Scientist: The target is an ANTAR domain-containing protein from Paraglaciecola sp.: MKKITNELELALQAIAEQKTINRAKLLLMQQLNYNESQAHRALQKQAMDQKVSLAEMSGLVIKASGSK

The starting antibody Fv, with heavy (HC) and light (LC) chains each numbered sequentially: VH: EVQLVESGAEVKKPGASVKVSCKASGYNFTDYNIHWVRQAPGQRLEWMGWIMPFANLAKYSQKFQDRVTITRDTSASTAYMELSSLRSEDTAIYYCARLHERSTETDDGNSPPGNDYWGQGTLVTVSS VL: QSALTQPASVSGSPGQSITISCTGTSSDVGSFNDASWFQQHPGKAPKLMLYDVSKRPSGVSSRFSGSKSGNTASLTISGLQAEDEADYYCSSSAKSLTVVFGGGTKLTVL

Predicted complex (target, then binder):
Amino acid sequence: MKKITNELELALQAIAEQKTINRAKLLLMQQLNYNESQAHRALQKQAMDQKVSLAEMSGLVIKASGSK
Amino acid sequence: EVQLVESGAEVKKPGASVKVSCKASGYNFTDYNIHWVRQAPGQRLEWMGWIMPFANLAKYSQKFQDRVTITRDTSASTAYMELSSLRSEDTAIYYCARLHERSTETDDGNSPPGNDYWGQGTLVTVSS
Amino acid sequence: QSALTQPASVSGSPGQSITISCTGTSSDVGSFNDASWFQQHPGKAPKLMLYDVSKRPSGVSSRFSGSKSGNTASLTISGLQAEDEADYYCSSSAKSLTVVFGGGTKLTVL
Repeated sequence: MKKITNELELALQAIAEQKTINRAKLLLMQQLNYNESQAHRALQKQAMDQKVSLAEMSGLVIKASGSK
Repeated sequence: EVQLVESGAEVKKPGASVKVSCKASGYNFTDYNIHWVRQAPGQRLEWMGWIMPFANLAKYSQKFQDRVTITRDTSASTAYMELSSLRSEDTAIYYCARLHERSTETDDGNSPPGNDYWGQGTLVTVSS
Repeated sequence: QSALTQPASVSGSPGQSITISCTGTSSDVGSFNDASWFQQHPGKAPKLMLYDVSKRPSGVSSRFSGSKSGNTASLTISGLQAEDEADYYCSSSAKSLTVVFGGGTKLTVL
């Protein structure tokens, strides 16, 4: 029971993180005229340089774009 | 050849604002971040903030966050630093810089590993 | 406040080795694994001498070396030369994706 509940929570977190990453890619593709590969590479580069996860960097990109 | 070229010197009165530009060339502007660092005459370097141009994402030193705005124009390969409510103690040289990043070693082939690049500095004089 | 503390000045004679320290005084400074050192001659922009504690950019002499222990990074210059007379600044990443510089150290070569 406890192990299965932890696995579900991790899976739901991974889905939420992937949605955040995908939204950030779409913003970069629109704003910089990037294709998906270029947007993904840009997010990965900055995440590595800033020592944050890809999902964390994606969240920062979304906030900065003013998509509120 | 990577270059950062800043706008010319400025003379301002207290209470005014100044906007310094930093035009980048020799590399892909959205691939690297731009820092702003100032130095008053005879004083230490002070980090003011930086921008990640790919996302117009800026971060600021706590000291300057209420008065500084850092922006960019990707079509012009140019970053900007605007400092408002100027005081005499804001008299300084303002540098833009592309500092070392972990991924600079392989990204454009024109930059030797680990190197930094600085603008020539922009003197801003605030006099009453 | 995340601040980096450096001695105000150090001095040495030609051919000697000197060490400049840089100590983080706040948990906001992080691990110092990305500590950097900049050299600045009068009237010129700074120049990166070391990054990631001990790595040298292309063209920087092996006389410049770096280390860290805990919250203290160190720059060592061996075989001092007159042109090493300059101001030296450490820097580190800090909280919330910011950067902090130390107060600087004036190196005099006597």

Colleague: All structures and outcomes here are computed predictions, and real binding may differ.

Scientist: What does HC p.Phe54Asp do?

Colleague: It is predicted to impair binding severely. In CDR-H2, the phenylalanine lies against target Leu28, Ala42, Leu43, Gln46 and Val61, a mostly hydrophobic patch. With aspartate, no reliable complex emerges, probably because burying a charge there is costly. The starting design remains our template.

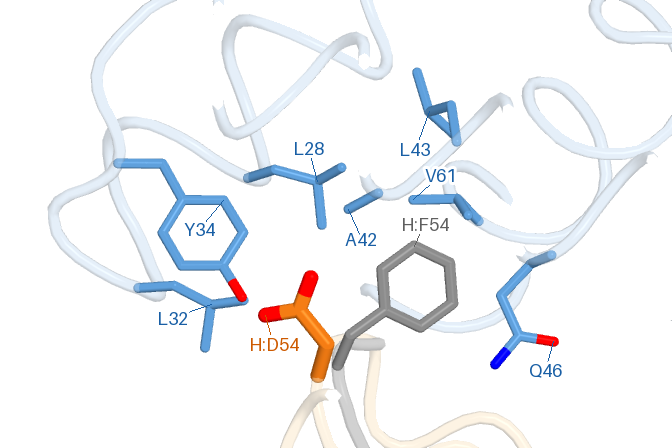
HC p.Phe54Asp overlaid on the template's pose near target Leu28, Leu43 and Val61, with the old side chain gray, the new orange and target residues blue. Dashes in these pictures mark polar contacts in a single prediction; the description keeps to bonds found in a majority of the models.

Scientist: And LC p.Asn33Trp?

Colleague: The mutant is level with the template by the score. The CDR-L1 asparagine has no consistent partner, while tryptophan rests against target Lys51. That contact brings no evident gain, and the edit is dropped.

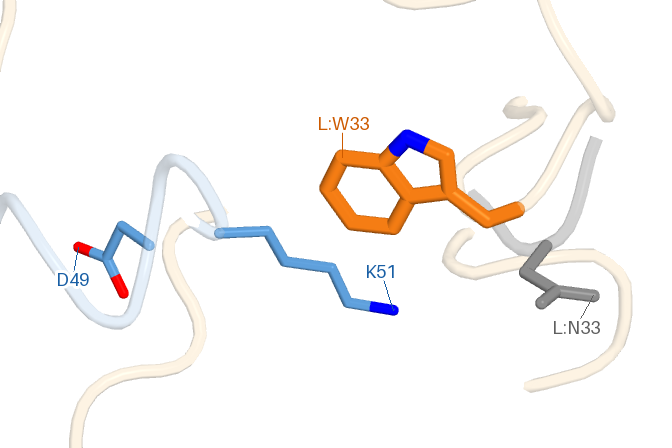
LC p.Asn33Trp beside target Asp49 and Lys51.

Scientist: What about HC p.Phe54Ser/p.Ser103Asp?

Colleague: This mutant is far less likely to bind, by the model, and its placement is uncertain. Serine gives up the ring covering the hydrophobic patch. In CDR-H3, HC Ser103 makes a backbone hydrogen bond to target Asp49, so aspartate there might meet repulsion. Either edit could be responsible.

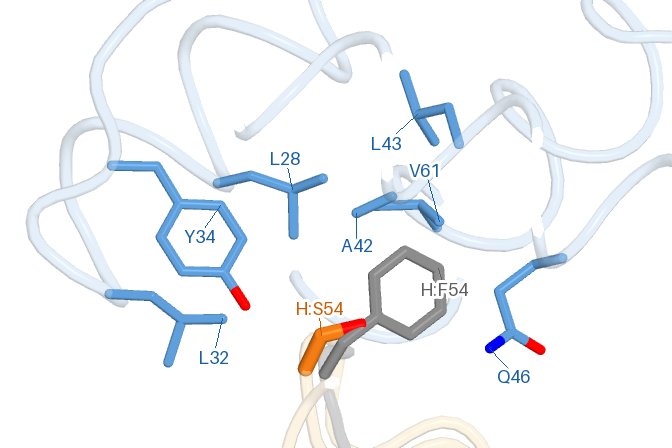
HC p.Phe54Ser among target Leu28, Ala42, Leu43 and Val61.

Scientist: Suppose we make HC p.Asp31Glu with LC p.Leu97Ala?

Colleague: The pair is inferior by the score, with no dependable binding geometry. HC Asp31 in CDR-H1 has a backbone hydrogen bond to target Lys45, and LC Leu97 in CDR-L3 grazes target Gln50, Val52 and Leu60. Lengthening one or shortening the other may disturb the fit.

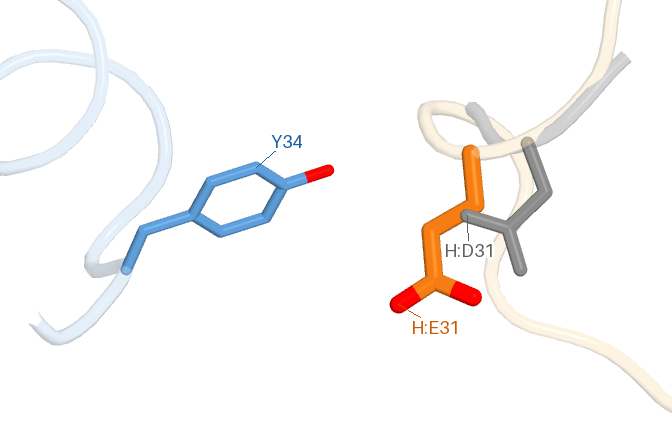
HC p.Asp31Glu near target Tyr34.

Scientist: How does HC p.Met52Gln fare?

Colleague: By the model, it is much less likely to bind. The methionine nestles against target Gln46, Gln50 and Met57, whereas the mutant finds no convincing position. Glutamine is similar in length, but its polar amide may be poorly satisfied in that space.

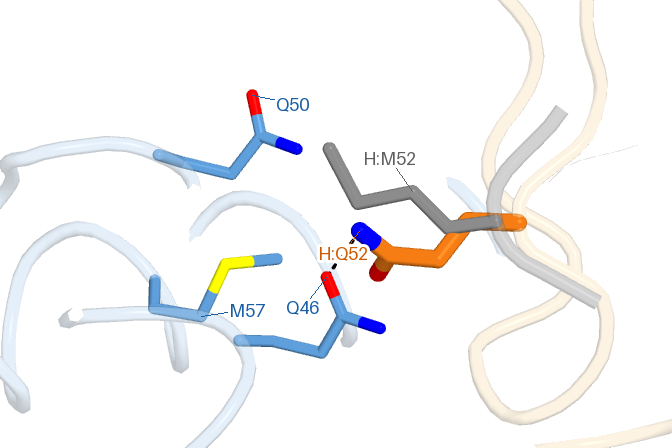
HC p.Met52Gln with target Gln46, Gln50 and Met57.

Scientist: And HC p.Phe54Ile/p.Asn56Pro?

Colleague: These are predicted to improve binding, and the mutant becomes the template. Isoleucine keeps target Leu28 and Ala42 and reaches Leu32, giving up Leu43, Gln46 and Val61. Proline only brushes target Ala64, as asparagine does, but may stiffen CDR-H2. Elsewhere, LC Asp34 gains a salt bridge to target Lys51, and HC Met52 leaves target Gln50. Neither edit can take sole credit.

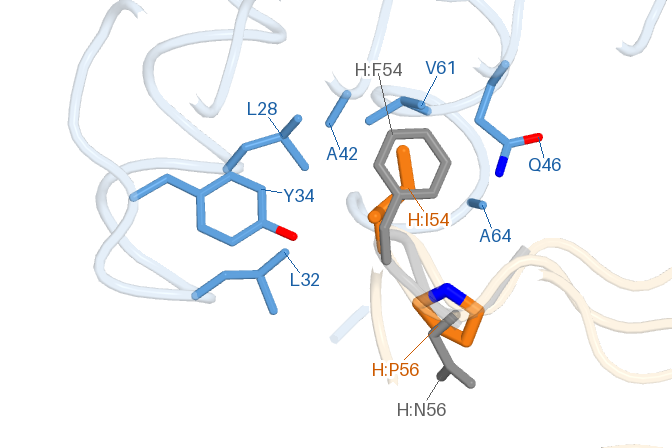
HC p.Phe54Ile/p.Asn56Pro near target Leu28, Leu32, Ala42 and Ala64.

Scientist: What comes of HC p.Tyr32Val/p.Ile54Leu/p.Leu57Tyr?

Colleague: Predicted binding is essentially unchanged, so the template stands. Valine, like the tyrosine it replaces, skims target Lys45, and also Gln46. Leucine holds target Leu28 and Ala42 but loses Leu32. HC Tyr57 adds target Lys63 to the existing Leu60 and Ala64 contacts. Other contacts shuffle, including loss of the hydrogen bond from HC Asn33 to target Gln46, so gains and losses may cancel.

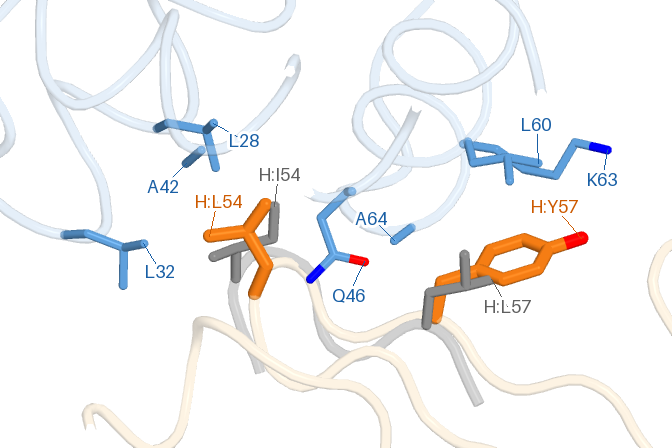
HC p.Ile54Leu/p.Leu57Tyr with target Leu28, Ala42, Leu60 and Lys63.

Scientist: Then HC p.Ile54Asp/p.Glu101Ser?

Colleague: That is far inferior by the score, and no trustworthy complex forms. Aspartate replaces the isoleucine against target Leu28, Leu32 and Ala42. Serine removes a CDR-H3 salt bridge to target Lys45, along with a like charge near target Asp49. Given the earlier aspartate result, I suspect HC position 54.

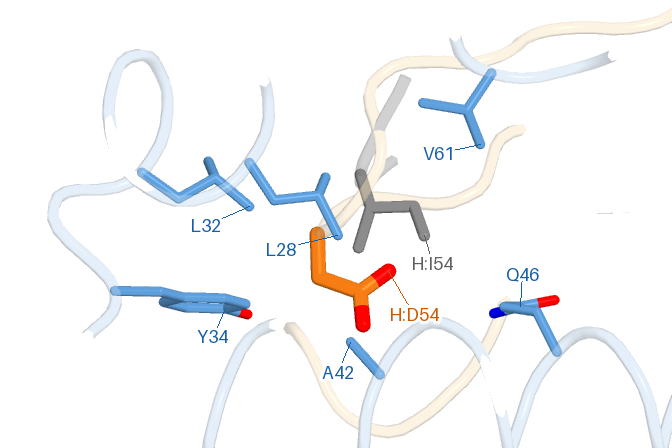
HC p.Ile54Asp facing target Leu28, Leu32 and Ala42.

Scientist: What happens with HC p.Thr30Tyr/p.Ala55Tyr/p.Arg102Tyr?

Colleague: They are predicted to impair binding greatly, leaving the arrangement unresolved. In the template, HC Thr30 hydrogen-bonds to target Tyr34, HC Ala55 sits against target Val61, and HC Arg102 contacts target Asp49 and Lys51. Rings replacing the small residues may crowd the interface, though no edit is isolated.

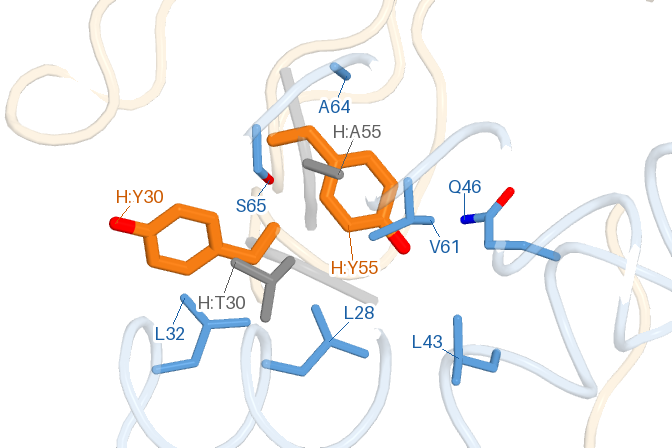
HC p.Ala55Tyr and p.Thr30Tyr near target Leu32, Val61 and Ser65.

Scientist: And HC p.Asn33Phe/p.Pro56Ser/p.Ser103Ala?

Colleague: Again the mutant is far less likely to bind, by the model, which cannot place it reliably. Phenylalanine cannot reproduce the asparagine's hydrogen bond to target Gln46. Serine may loosen the loop near target Ala64, and alanine alters a residue touching target Lys45 and Asp49. Any of these could contribute.

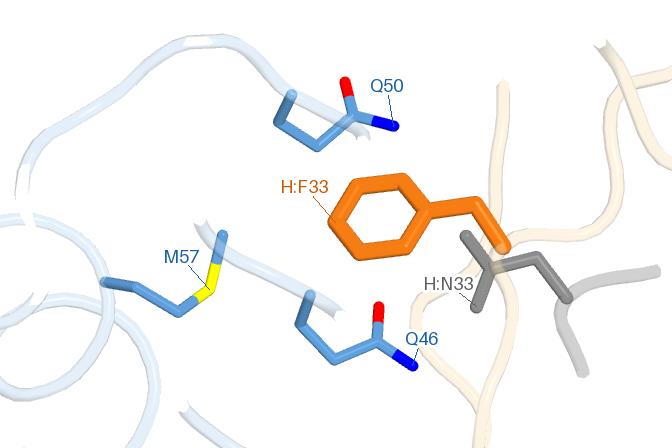
HC p.Asn33Phe beside target Gln46, Gln50 and Met57.

Scientist: How about HC p.Ala55Gln/p.Arg102Gln/p.Ser103Tyr?

Colleague: By the score it is much inferior, with no credible docking. The alanine against target Val61 and the serine against target Lys45 both grow, perhaps beyond the room available. The arginine near target Asp49 and Lys51 also loses its charge. These effects cannot be separated.

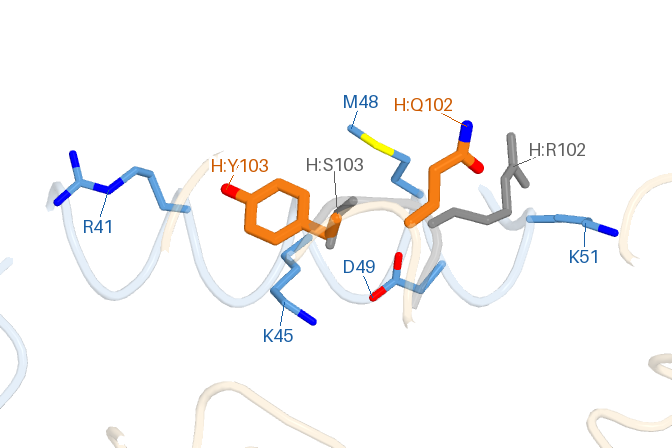
HC p.Ser103Tyr and p.Arg102Gln overlaid on the template's pose near target Lys45, Asp49 and Lys51.

Scientist: What does HC p.Glu101Ser do alone?

Colleague: It is predicted to improve binding, and we carry it forward. Glutamate pairs with target Lys45 but sits close to the negative target Asp49. Serine hydrogen-bonds to both, so relieving repulsion seems worth more than the salt bridge. HC Arg102 also gains target Met48, and HC Glu105 pairs with target Arg41, while the links from HC Ser103 to target Asp49 and LC Asp34 to target Lys51 disappear.

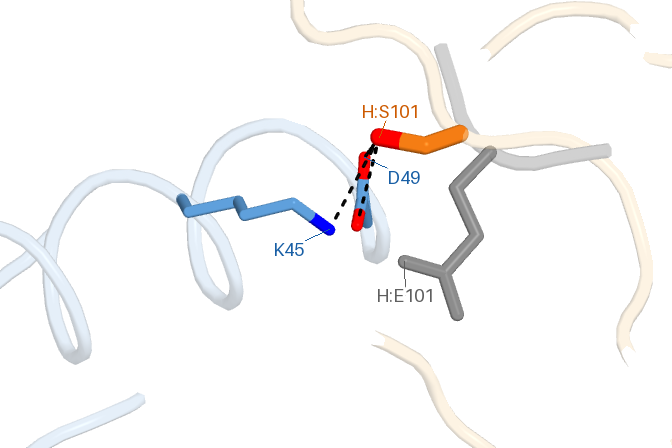
HC p.Glu101Ser with target Lys45 and Asp49.

Scientist: And LC p.Asn33Trp on this template?

Colleague: It is about as likely to bind, by the model. Tryptophan turns a glancing touch on target Lys51 into firmer packing, again without evident benefit, so asparagine stays.

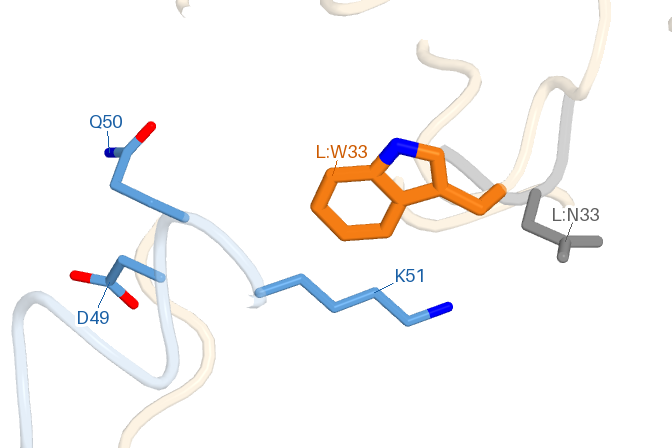
LC p.Asn33Trp near target Asp49, Gln50 and Lys51.

Scientist: What about HC p.Ile54Asp/p.Ser101Glu?

Colleague: This is predicted to impair binding heavily, and the complex becomes uncertain. It replaces both the packing on target Leu28 and Leu32 and the serine's hydrogen bonds to target Lys45 and Asp49. The earlier template accommodates HC Glu101 and differs from this mutant only at HC position 54, which points to the aspartate.

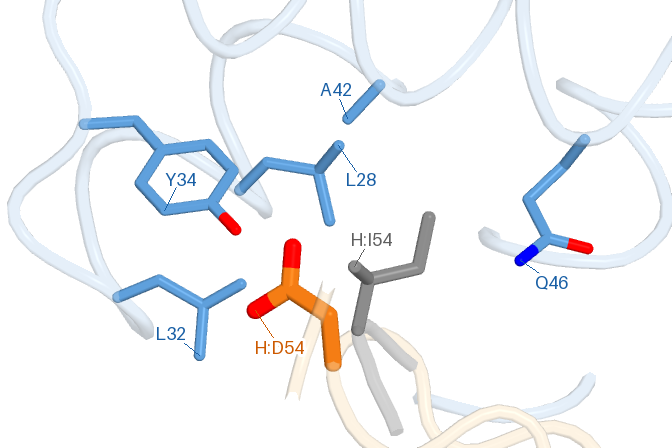
HC p.Ile54Asp overlaid on the template's pose beside target Leu28, Leu32 and Ala42.

Scientist: And HC p.Met52Ser/p.Thr106Tyr?

Colleague: The score puts it on a par with the template, which we keep. Serine loses target Met57 and only grazes Gln46. In CDR-H3, where threonine has no stable partner, tyrosine lies against target Lys45 and hydrogen-bonds to the target Arg41 backbone. That may offset the loss, or a small serine may simply fit more easily than glutamine at HC position 52.

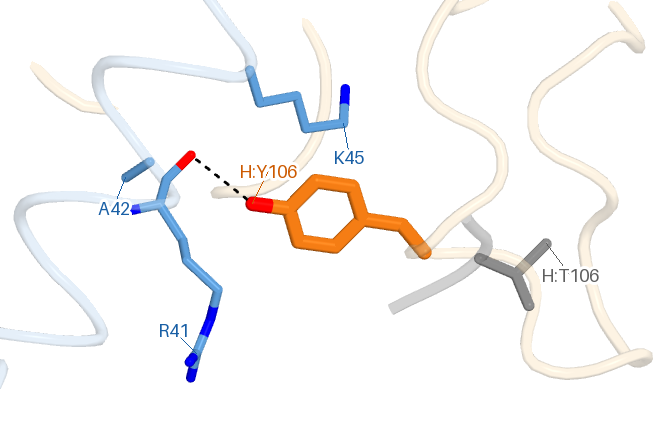
HC p.Thr106Tyr near target Arg41, Ala42 and Lys45.

Scientist: What of HC p.Pro53Ala with LC p.Asn33Trp/p.Leu97Phe?

Colleague: The mutant is superior by the score and becomes the template. Phenylalanine presses against target Gln50, Val52 and Leu60, which leucine only skims. Tryptophan covers target Lys51, and alanine lightly touches target Gln46, where proline has no lasting contact. HC Thr30, Ile54 and Pro56 gain packing, while HC Ser101 loses its bond to target Lys45 and HC Arg102 leaves target Lys51. Since tryptophan alone is neutral, phenylalanine is a plausible contributor, though the edits may cooperate.

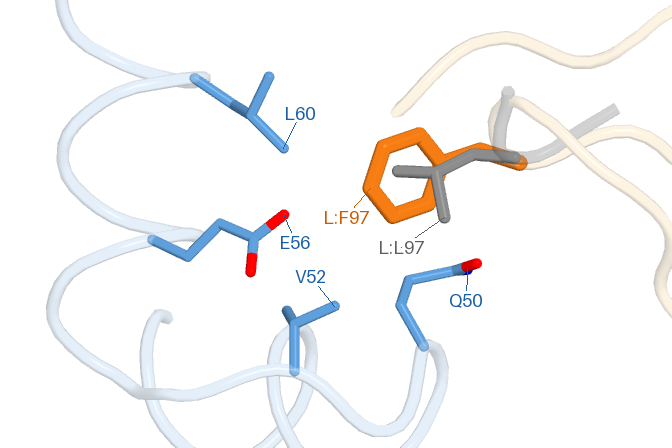
LC p.Leu97Phe with target Gln50, Val52 and Leu60.

Scientist: And LC p.Phe97Val?

Colleague: It is less likely to bind, by the model. Valine loses target Val52 and Leu60 and hardly reaches Gln50. HC Tyr32 also slips off target Lys45, and HC Pro56 off target Ser65. The ring's reach apparently matters, so phenylalanine stays.

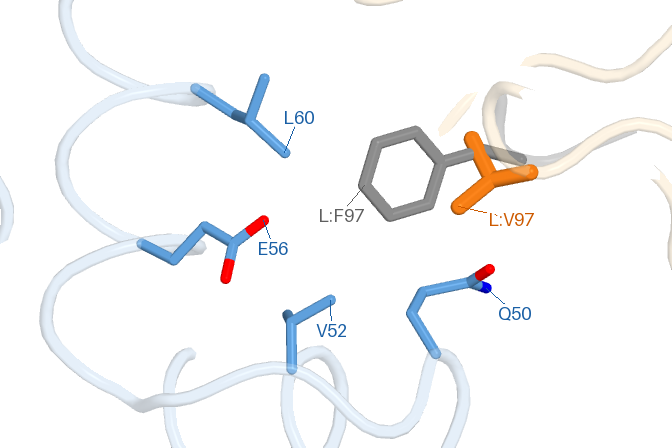
LC p.Phe97Val facing target Gln50, Val52 and Leu60.

Scientist: Which design is best overall?

Colleague: The one carrying HC p.Pro53Ala/p.Phe54Ile/p.Asn56Pro/p.Glu101Ser and LC p.Asn33Trp/p.Leu97Phe. It is far superior to the start by the score, with a confidently modelled interface.

Its sequence is: VH: EVQLVESGAEVKKPGASVKVSCKASGYNFTDYNIHWVRQAPGQRLEWMGWIMAIAPLAKYSQKFQDRVTITRDTSASTAYMELSSLRSEDTAIYYCARLHSRSTETDDGNSPPGNDYWGQGTLVTVSS VL: QSALTQPASVSGSPGQSITISCTGTSSDVGSFWDASWFQQHPGKAPKLMLYDVSKRPSGVSSRFSGSKSGNTASLTISGLQAEDEADYYCSSSAKSFTVVFGGGTKLTVL

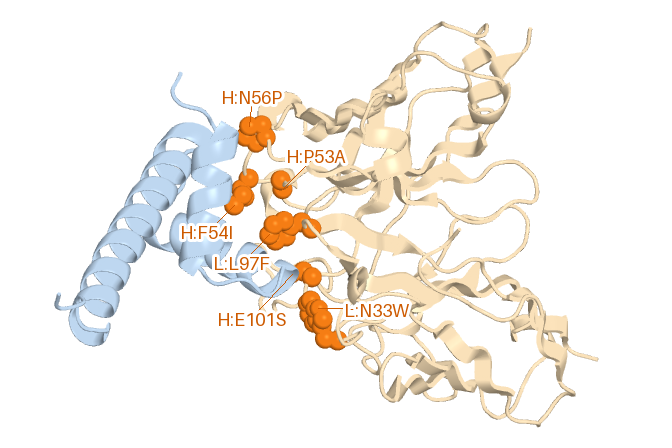
The final complex, with the target pale blue, the binder pale orange and side chains differing from the start as orange spheres.

Scientist: So what does this target want from a binder?

Colleague: The predictions favor hydrophobic side chains at two sites: isoleucine or a similar residue at HC 54, against target Leu28, Leu32 and Ala42, and a large one such as phenylalanine at LC 97, against target Gln50, Val52 and Leu60. They also favor a small, neutral hydrogen-bonding residue at HC 101, beside target Asp49.

The best design retains HC Thr30 and Asn33 for hydrogen bonds to target Tyr34 and Gln46, HC Met52 against target Met57, and HC Arg102 at target Asp49, though none is shown to be indispensable.

The predictions argue against aspartate at HC 54, glutamine at HC 52, negative charge at HC 101 and shrinking LC 97 to valine. Enlarging HC Ala55 or Ser103 also looks risky, but that evidence comes only from combined edits.